# A nanobody against a polymerase nucleotidyl transferase domain-containing protein

The target is a polymerase nucleotidyl transferase domain-containing protein from Armatimonadetes bacterium CG07_land_8_20_14_0_80_59_28.

Target sequence: MTATEITTVAQRFRDALTENGISVSAIYLFGSHLNGVPHRGSDIDLCVVSKCLGDDDFEDMVIINQIGKKVAAEIEAFPVSEEESKAPLDPFIAHALSKGKRIL

Starting nanobody, numbered sequentially along the chain: EVQLVESGGGVVQPGGSLRLSCAASGSIGSIYVMAWYRQAPGKQRELVALILAGGSTDSADSVKGRFTISRVNAKDTVYLQMNSLRPEDTALYYCYMGPYRDGRRVGYWGQGTLVTVSS

Computed backbone of the complex, before any changes:
């Protein structure tokens, strides 16, 4: 999948999230599609930054991935509050935001 | 209570290989990430490699091409294959696992396993 195709998928994902009442502040791409040679079946690993997220990380993860699967089966999304995006406490989120690329 | 148990550290010569393993004792739930960190004396802890539940990986630039991370979800176990070891890889290596607990991302750390690379 090309960088243009990934950006198009991310735009559709943002639009779907918005339609479901989840406004999007940013989307970061990380993982295999950013860093190298994706293969068939590779996930599109995304961090979704939103003011509507952060009250329950697990429920947020479930909801945004249910919405994302309707856009593309390859989407694996991780919810990030605006507060955490500015000062990540979770080492994984810190890595994803620092090494990832903001694509929206 | 859950504990992470690392093994596989030791003393090797430059160019050598080691395989680290880490397993969770007990049930820790759905693990979104497993990782290895390291800390050399007098330095800050740094990420070495991570692997997501879906199999996506990432690693520090300093170890790319030399270290490979893998996981076995059914055993709550993560591995780090370390090849072409260099003296600057000498550090205490920590296992990290990130489950969801009570609606939060919760981090668990092992106690560390020492890797020493010297001639």
């Amino acid at each position: 999948m090309t960088a243009t195709e990934i950006t198009t998928v991310a735009q559709r994902f943002r639009d779907a999230l918005t339609e479901n009442g989840i406004s999007v502040s940013a989307i970061y791409l990380f993982g295999s599609h950013l860093n190298g040679v994706p293969h068939r079946g590779s996930d599109i690993d995304l961090c979704v930054v939103s003011k509507c997220l952060g009250d329950d990380d697990f429920e947020d993860m479930v909801i945004i991935n249910q919405i994302g699967k309707k856009v593309a089966a390859e989407i694996e999304a991780f919810p990030v509050s605006e507060e955490e995006s500015k000062a990540p406490l979770d080492p994984f989120i810190a890595h994803a935001l620092s090494k990832g690329k903001r694509i929206l | 209570e859950v504990q992470l148990v690392e093994s596989g550290g030791g003393v090797v010569q430059p160019g050598g290989s080691l395989r680290l393993s880490c397993a969770a004792s007990g049930s820790i739930g759905s693990i979104y990430v497993m990782a290895w960190y390291r800390q050399a004396p007098g330095k800050q802890r740094e990420l070495v490699a991570l692997i997501l539940a879906g199999g996506s990986t990432d690693s520090a630039d300093s170890v790319k091409g030399r270290f490979t991370i893998s996981r076995v979800n059914a055993k709550d176990t993560v591995y780090l294959q370390m090849n072409s070891l260099r003296p600057e890889d000498t550090a205490l290596y920590y296992c990290y696992m990130g489950p969801y607990r009570d609606g939060r991302r919760v981090g668990y750390w092992g106690q560390g396993t020492l890797v020493t690379v010297s001639s």

Every structure and every effect on binding described here comes from computation, not experiment.

## Round 1: Ser30 to Val, Leu52 to Trp, Arg104 to Lys

The binder carrying Ser30 to Val, Leu52 to Trp and Arg104 to Lys is predicted to outperform the starting design in binding the target. In CDR2, Trp52 keeps leucine's contacts with target Phe30, Phe78 and Phe92, extends to Gly31 and Asp45, and hydrogen-bonds to that aspartate. An indole, with its broad face and NH donor, plausibly suits an aromatic patch bordered by an acid.

In CDR1, Val30 meets target Phe58, where serine had no stable partner. In CDR3, Arg104 only grazed target Asp57, whereas Lys104 hydrogen-bonds to the backbone of target Gly54 and Asp55. This round cannot divide the credit, and all three swaps are kept.

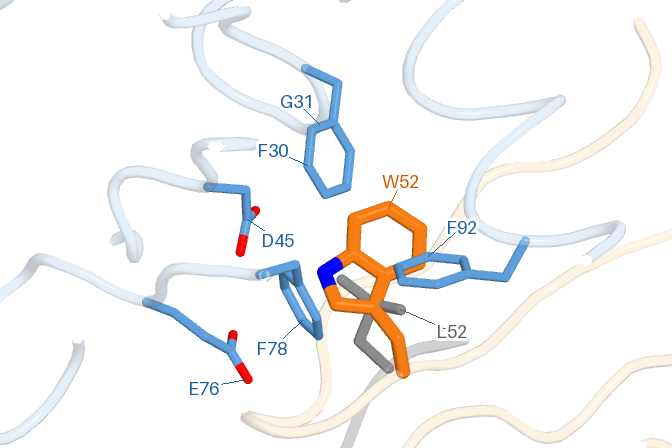
Leu52 to Trp, with the old side chain gray, the new one orange, and target Phe30, Gly31, Asp45, Glu76, Phe78 and Phe92 blue. These views use one predicted model apiece and draw its polar contacts as dashes; the text goes by what most predictions agree on, which may be fewer bonds.

## Round 2: Val33 to Ala, Ala53 to Ser

Val33 to Ala with Ala53 to Ser probably makes a better binder, by prediction. Ala33 in CDR1 still rests against target Phe92. In CDR2, the Ser53 hydroxyl turns a marginal contact with target Glu76 into a hydrogen bond, while binder Lys104 loses its bond to target Asp55. Either swap could supply the gain, and both carry forward.

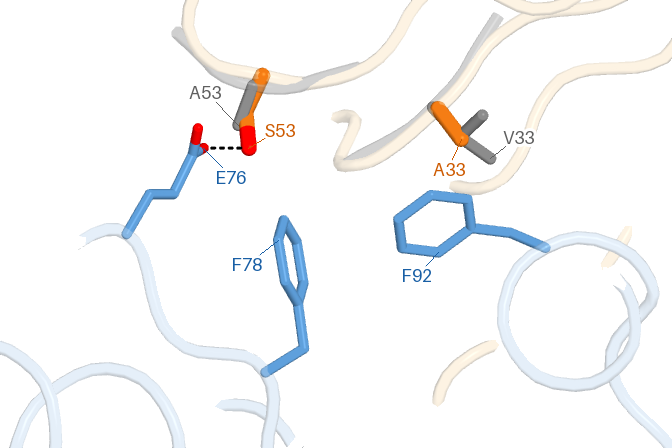
Ala53 to Ser and Val33 to Ala, with target Glu76, Phe78 and Phe92.

## Round 3: Ser56 to Ala, Tyr100 to Ile, Lys104 to Thr

Ser56 to Ala, Tyr100 to Ile and Lys104 to Thr bring a large predicted regression from the best design so far. The variant cannot be placed reliably on the target. Binder Ser56 and Lys104 had only glancing contacts, but Tyr100 in CDR3 lay against target Asp57, Phe58 and Met61. Losing that ring is the likeliest cause, though it is not isolated.

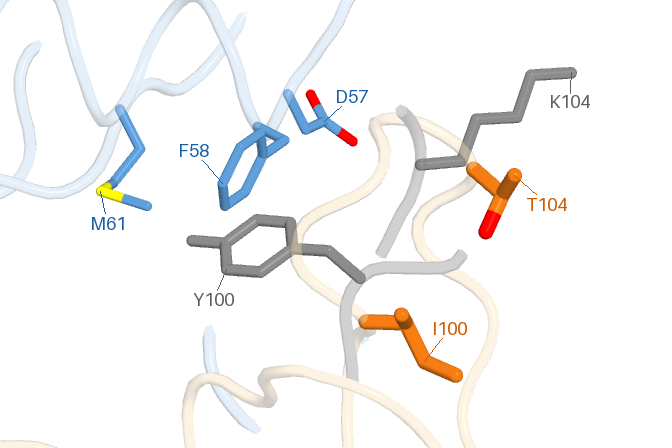
Tyr100 to Ile and Lys104 to Thr, overlaid on the earlier pose beside target Asp57, Phe58 and Met61.

## Round 4: Trp52 to Leu

With Trp52 to Leu, the modelled binder is likely poorer than the best design so far. Leucine still reaches the three target phenylalanines but gives up the Gly31 contact and the Asp45 hydrogen bond. Binder Leu50 also parts from target Phe92, and binder Asp58 loses its bond to target His95. This lone reversal supports a contribution from tryptophan itself, which stays.

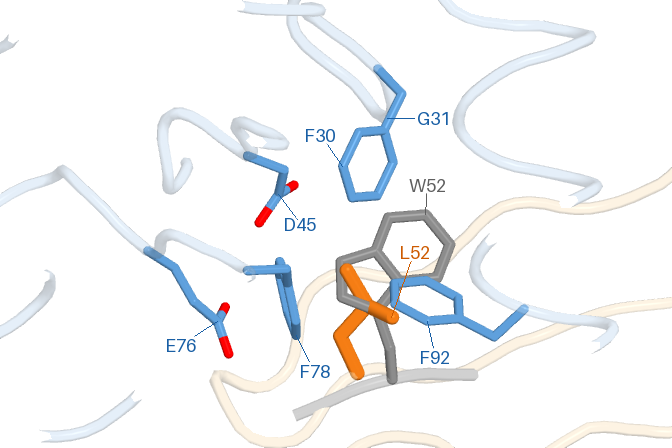
Trp52 to Leu, with target Phe30, Gly31, Asp45, Phe78 and Phe92.

## Round 5: Ala33 to Met

The binder carrying Ala33 to Met is expected to underperform the best design so far. Methionine touches target Phe92 as alanine does, adding no partner. Binder Lys104 regains its bond to target Asp55, but binder Tyr96 loses its bond to target Asp90, suggesting that the extra bulk displaces neighbouring contacts.

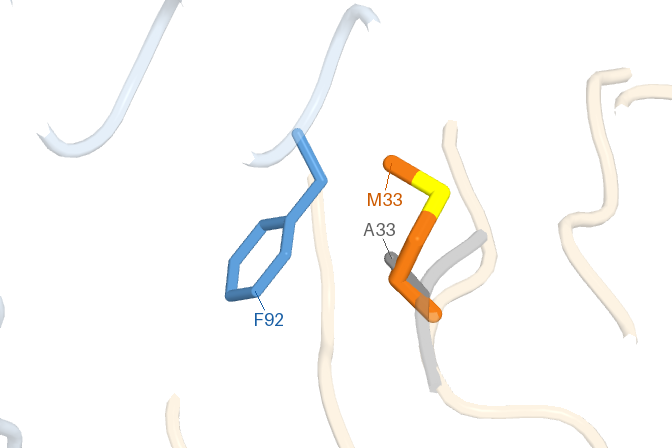
Ala33 to Met beside target Phe92.

## Round 6: Ala33 to Pro

Ala33 to Pro probably gives a far worse binder, as computed. No dependable complex emerges to show what becomes of the contact with target Phe92. Proline lacks a backbone NH and restricts the chain, so it may distort CDR1. Alanine is retained.

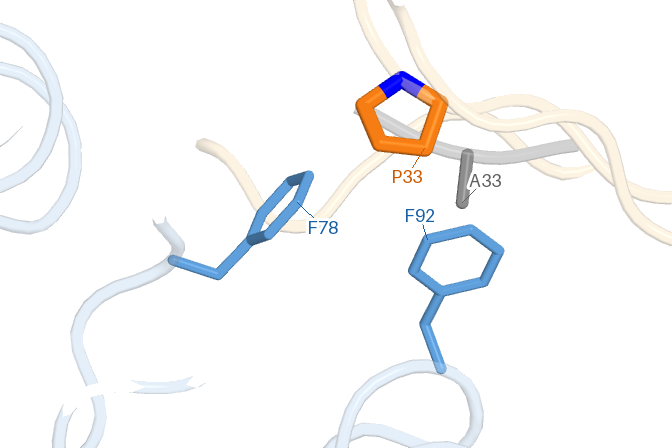
Ala33 to Pro, with target Phe78 and Phe92.

## Round 7: Leu50 to Phe

Leu50 to Phe is a predicted improvement on the best design so far. Leucine at this CDR2 position contacts Phe92 and His95 on a target helix. Phenylalanine keeps both and adds Pro91, probably because its flat ring covers these three cyclic side chains more fully. The swap is kept.

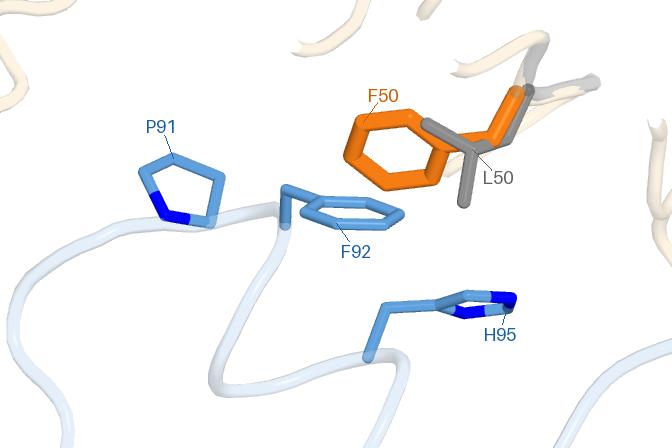
Leu50 to Phe, with target Pro91, Phe92 and His95.

## Round 8: Asp58 to Gly

Asp58 to Gly likely leaves the modelled binder much poorer than the best design so far. This CDR2 aspartate hydrogen-bonds to target His95, whereas glycine holds no lasting contact. Binder Phe50 leaves target Pro91 and His95 and picks up Phe30, binder Trp52 loses target Gly31, and binder Tyr32 and Arg105 meet target Phe78. The aspartate appears to keep the wider interface in register, and it stays.

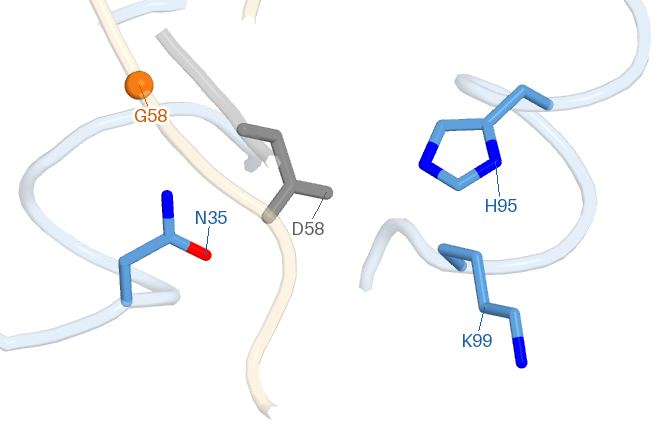
Asp58 to Gly, with target Asn35, His95 and Lys99.

## Round 9: Gly54 to Ala, Asp58 to Thr, Tyr96 to Asn

The binder carrying Gly54 to Ala, Asp58 to Thr and Tyr96 to Asn is predicted to fall far short of the best design so far. Its placement is uncertain. Binder Gly54 only brushed the target, but Asp58 bonded to target His95, and Tyr96 in CDR3 bonded to target Asp90 while leaning on Pro91. Disturbing both polar anchors may explain the drop.

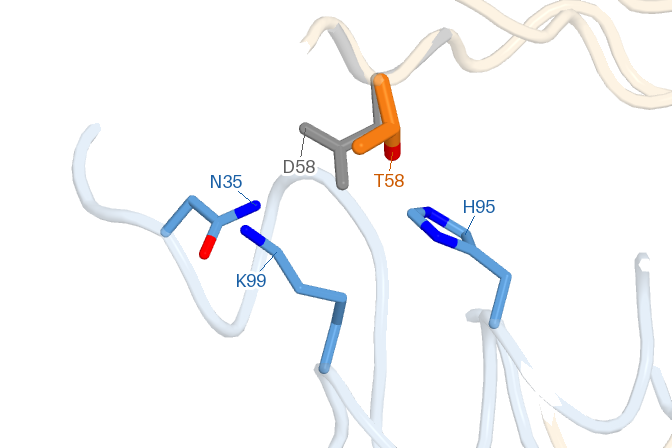
Asp58 to Thr, overlaid on the earlier pose beside target Asn35, His95 and Lys99.

## Round 10: Ala33 to Val, Gly103 to Arg, Lys104 to Leu

For Ala33 to Val, Gly103 to Arg and Lys104 to Leu, the prediction is probably much weaker binding. No trustworthy arrangement is found. Val33 was accommodated in the starting binder, so suspicion falls on CDR3. There, arginine may disrupt the main-chain hydrogen bond between Gly103 and target Asp57, and leucine cannot replace lysine's side-chain donor.

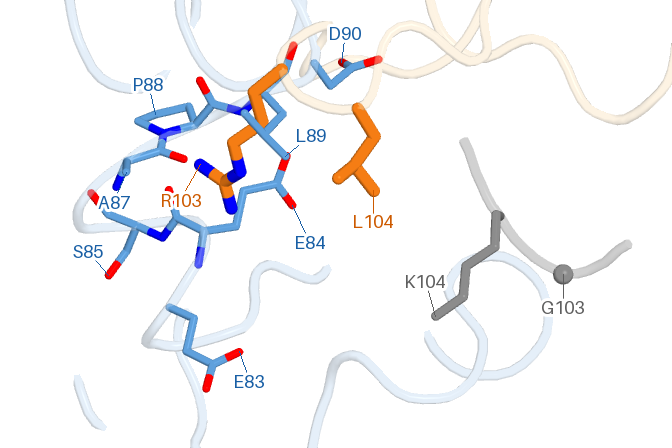
Gly103 to Arg and Lys104 to Leu, with target residues including Glu83, Glu84, Leu89 and Asp90.

## Round 11: Phe50 to Met, Ser53 to Thr, Tyr96 to Asp

Phe50 to Met, Ser53 to Thr and Tyr96 to Asp amount to a steep computed regression. Binder Thr53 preserves the bond to target Glu76, but Met50 loses target Pro91. Binder Asp96 touches target Phe92 in place of Asp90 and Pro91, and its charge may repel Asp90. Binder Trp52 also disengages from target Gly31 and Asp45, so the damage looks distributed.

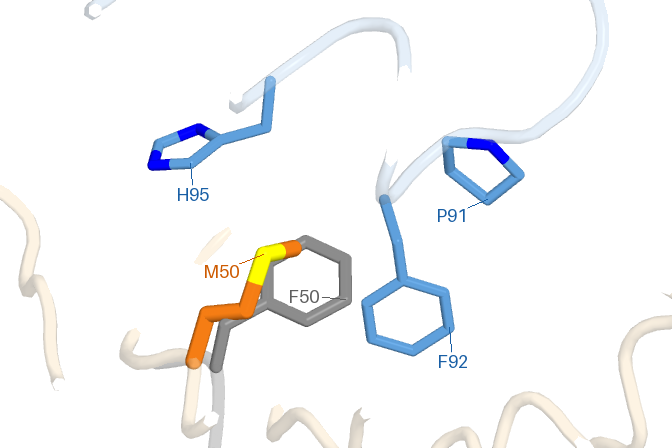
Phe50 to Met, with target Pro91, Phe92 and His95.

## Round 12: Phe50 to Asn, Asp58 to His, Arg105 to Lys

With Phe50 to Asn, Asp58 to His and Arg105 to Lys, predicted binding is likely far poorer than for the best design so far. The variant has no well-defined position. The first two swaps alter partners of target His95. Arg105 in CDR3 formed salt bridges with target Asp57 and Glu84 and bonded to the Pro79 backbone, a network that lysine's single amine would struggle to span. Any of the three could be responsible.

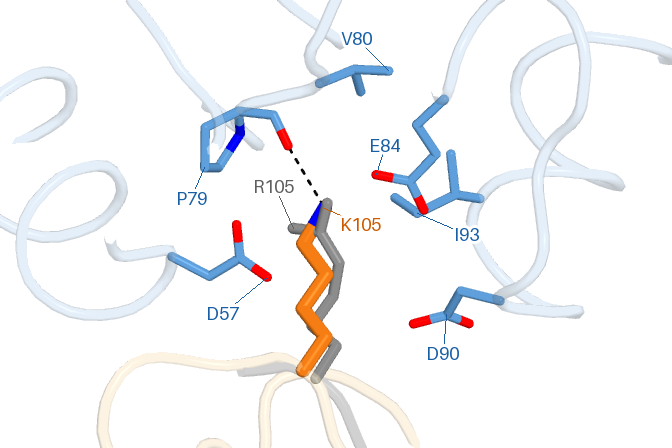
Arg105 to Lys, with target Asp57, Pro79, Glu84, Asp90 and Ile93.

## Round 13: Phe50 to Gln, Arg105 to Tyr

The binder carrying Phe50 to Gln and Arg105 to Tyr is expected to underperform the best design so far by a wide margin. Without a reliable complex, the cause must be inferred. Glutamine offers a polar amide where a ring covered target Pro91 and Phe92, and neutral tyrosine cannot form arginine's salt bridges.

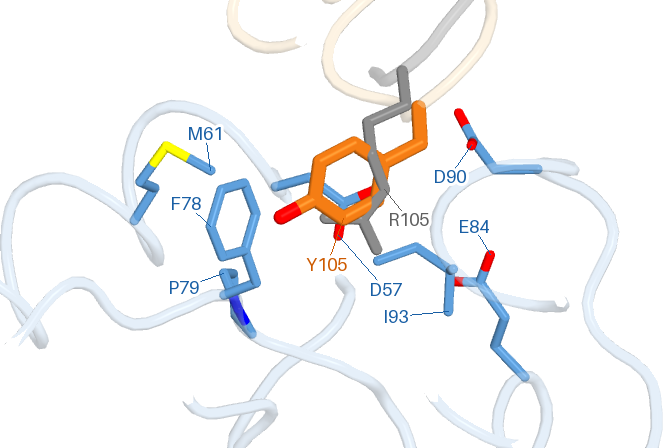
Arg105 to Tyr, with target residues including Asp57, Phe78, Glu84 and Asp90.

## Round 14: Phe50 to Leu, Trp52 to Met

Phe50 to Leu with Trp52 to Met probably makes a much worse binder, as modelled. Binder Leu50 retains only target Phe92, and Met52 lacks the contact with target Gly31 and the hydrogen bond to Asp45. Binder Asp58 gains a bond to target Asn35 and framework Trp109 reaches target Pro91, but these apparently cannot make up for two aromatic side chains.

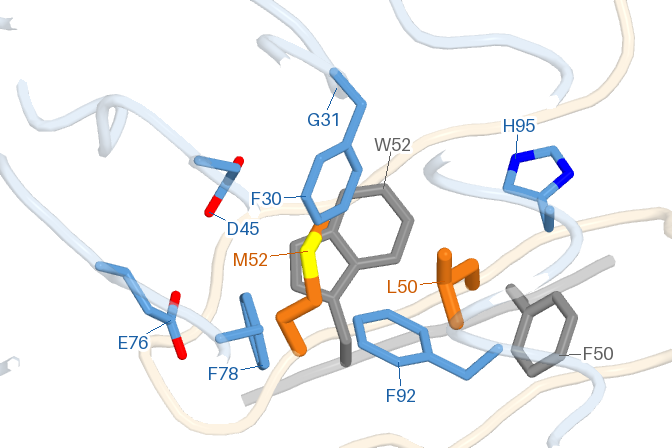
Trp52 to Met and Phe50 to Leu, with target Phe30, Asp45, Phe78, Phe92 and His95.

## Round 15: Val30 to Ser, Tyr32 to Ser, Trp52 to Leu

Val30 to Ser, Tyr32 to Ser and Trp52 to Leu produce a major predicted regression. The binding geometry is unresolved. Two swaps restore starting residues, including the leucine already disfavored in round 4. The new element removes Tyr32 of CDR1, which bonded to target Asp90 and lay against Phe92, and this plausibly compounds the loss.

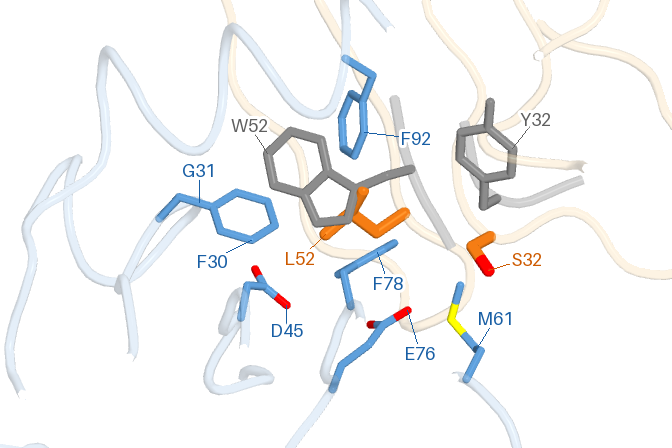
Trp52 to Leu and Tyr32 to Ser, with target Phe30, Asp45, Met61, Phe78 and Phe92.

## Round 16: Gly103 to Ile

Gly103 to Ile likely yields a far poorer binder than the best design so far, by computation. No convincing fit is found. Glycine's main chain bonded to that of target Asp57, and a bulky, branched residue may block this close approach or the loop shape it requires.

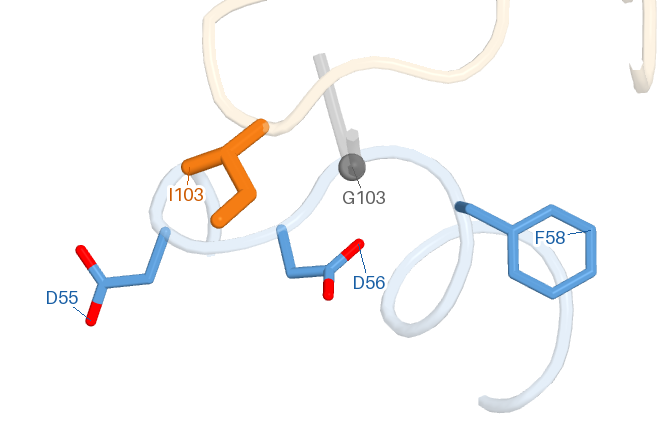
Gly103 to Ile, with target Asp55, Asp56 and Phe58.

## Round 17: Gly103 to Val, Arg105 to Leu

The binder carrying Gly103 to Val and Arg105 to Leu is predicted to trail far behind the best design so far. Its contacts cannot be assigned, but both original residues engaged target Asp57. Valine repeats the branching of isoleucine, and leucine removes a positive charge from an acidic site, so both may contribute.

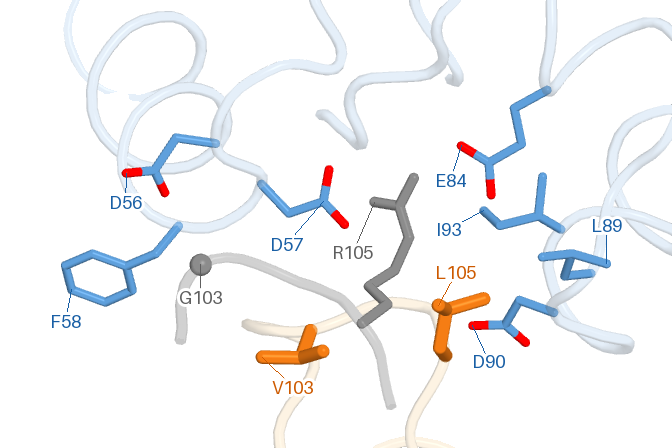
Arg105 to Leu and Gly103 to Val, with target Asp57, Phe58, Glu84, Asp90 and Ile93.

## Round 18: Tyr32 to Lys, Asp58 to Gln

Tyr32 to Lys with Asp58 to Gln probably weakens predicted binding greatly. The variant settles into no clear orientation. Lysine could in principle pair with target Asp90 but has no ring for Phe92, while glutamine changes both reach and charge beside target His95. The two effects cannot be separated.

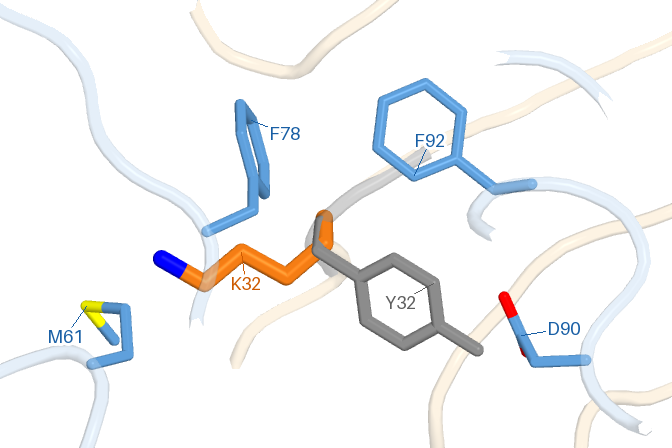
Tyr32 to Lys, overlaid on the earlier pose beside target Met61, Phe78, Asp90 and Phe92.

## Round 19: Tyr100 to Lys

Tyr100 to Lys is a large computed regression from the best design so far. No secure placement results, although lysine might have paired with target Asp57. Together with round 3, this suggests that the surface formed by target Asp57, Phe58 and Met61 prefers a broad ring. Tyrosine stays.

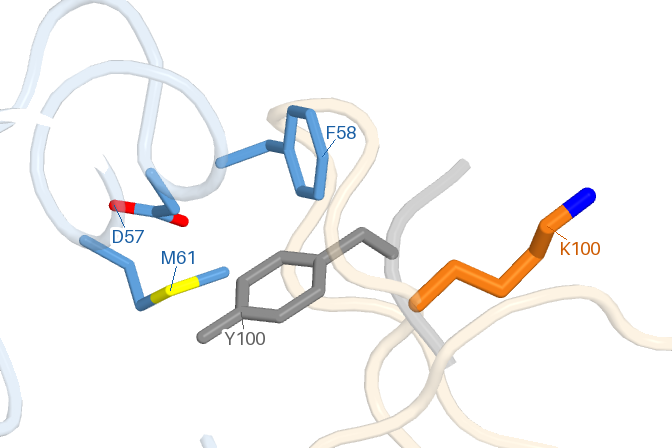
Tyr100 to Lys, overlaid on the earlier pose beside target Asp57, Phe58 and Met61.

## The resulting design

The best design overall comes from round 7 and carries Ser30 to Val, Val33 to Ala, Leu50 to Phe, Leu52 to Trp, Ala53 to Ser and Arg104 to Lys. It is predicted to bind far better than the starting nanobody, and its interface is modelled with confidence.

Final sequence: EVQLVESGGGVVQPGGSLRLSCAASGSIGVIYAMAWYRQAPGKQRELVAFIWSGGSTDSADSVKGRFTISRVNAKDTVYLQMNSLRPEDTALYYCYMGPYRDGKRVGYWGQGTLVTVSS

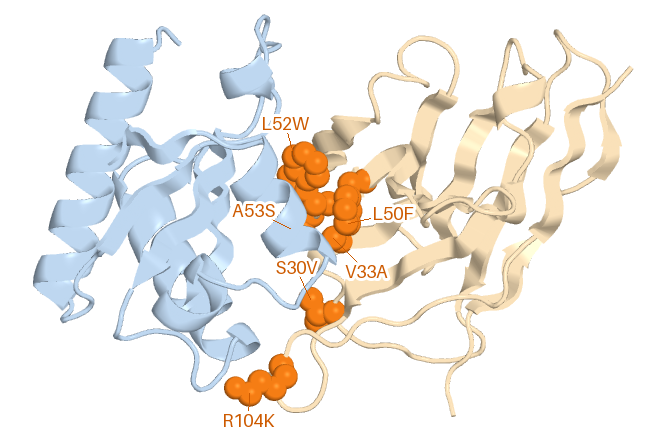
The final complex, with the target pale blue, the binder pale orange and the side chains that differ from the start as orange spheres.

## What this target wants from a binder

The predictions favor aromatic side chains in CDR2: Phe50 against target Pro91, Phe92 and His95, and Trp52 across the target's phenylalanine cluster with a hydrogen bond to Asp45. They also favor binder Asp58 as the partner of target His95, and a small alanine at binder position 33.

In CDR3, they favor the Tyr100 ring against target Phe58 and Met61, and Gly103 at the backbone of target Asp57. Binder Arg105 among the target's acids, and binder Tyr32 and Tyr96 at target Asp90, also appear important, although they were changed only in combination. Binder Val30, Ser53 and Lys104 add plausible contacts whose separate value is unknown.

The predictions disfavor smaller, nonaromatic residues at binder positions 50, 52 and 100, methionine or proline at 33, bulk at 103, and removal of the aspartate at 58.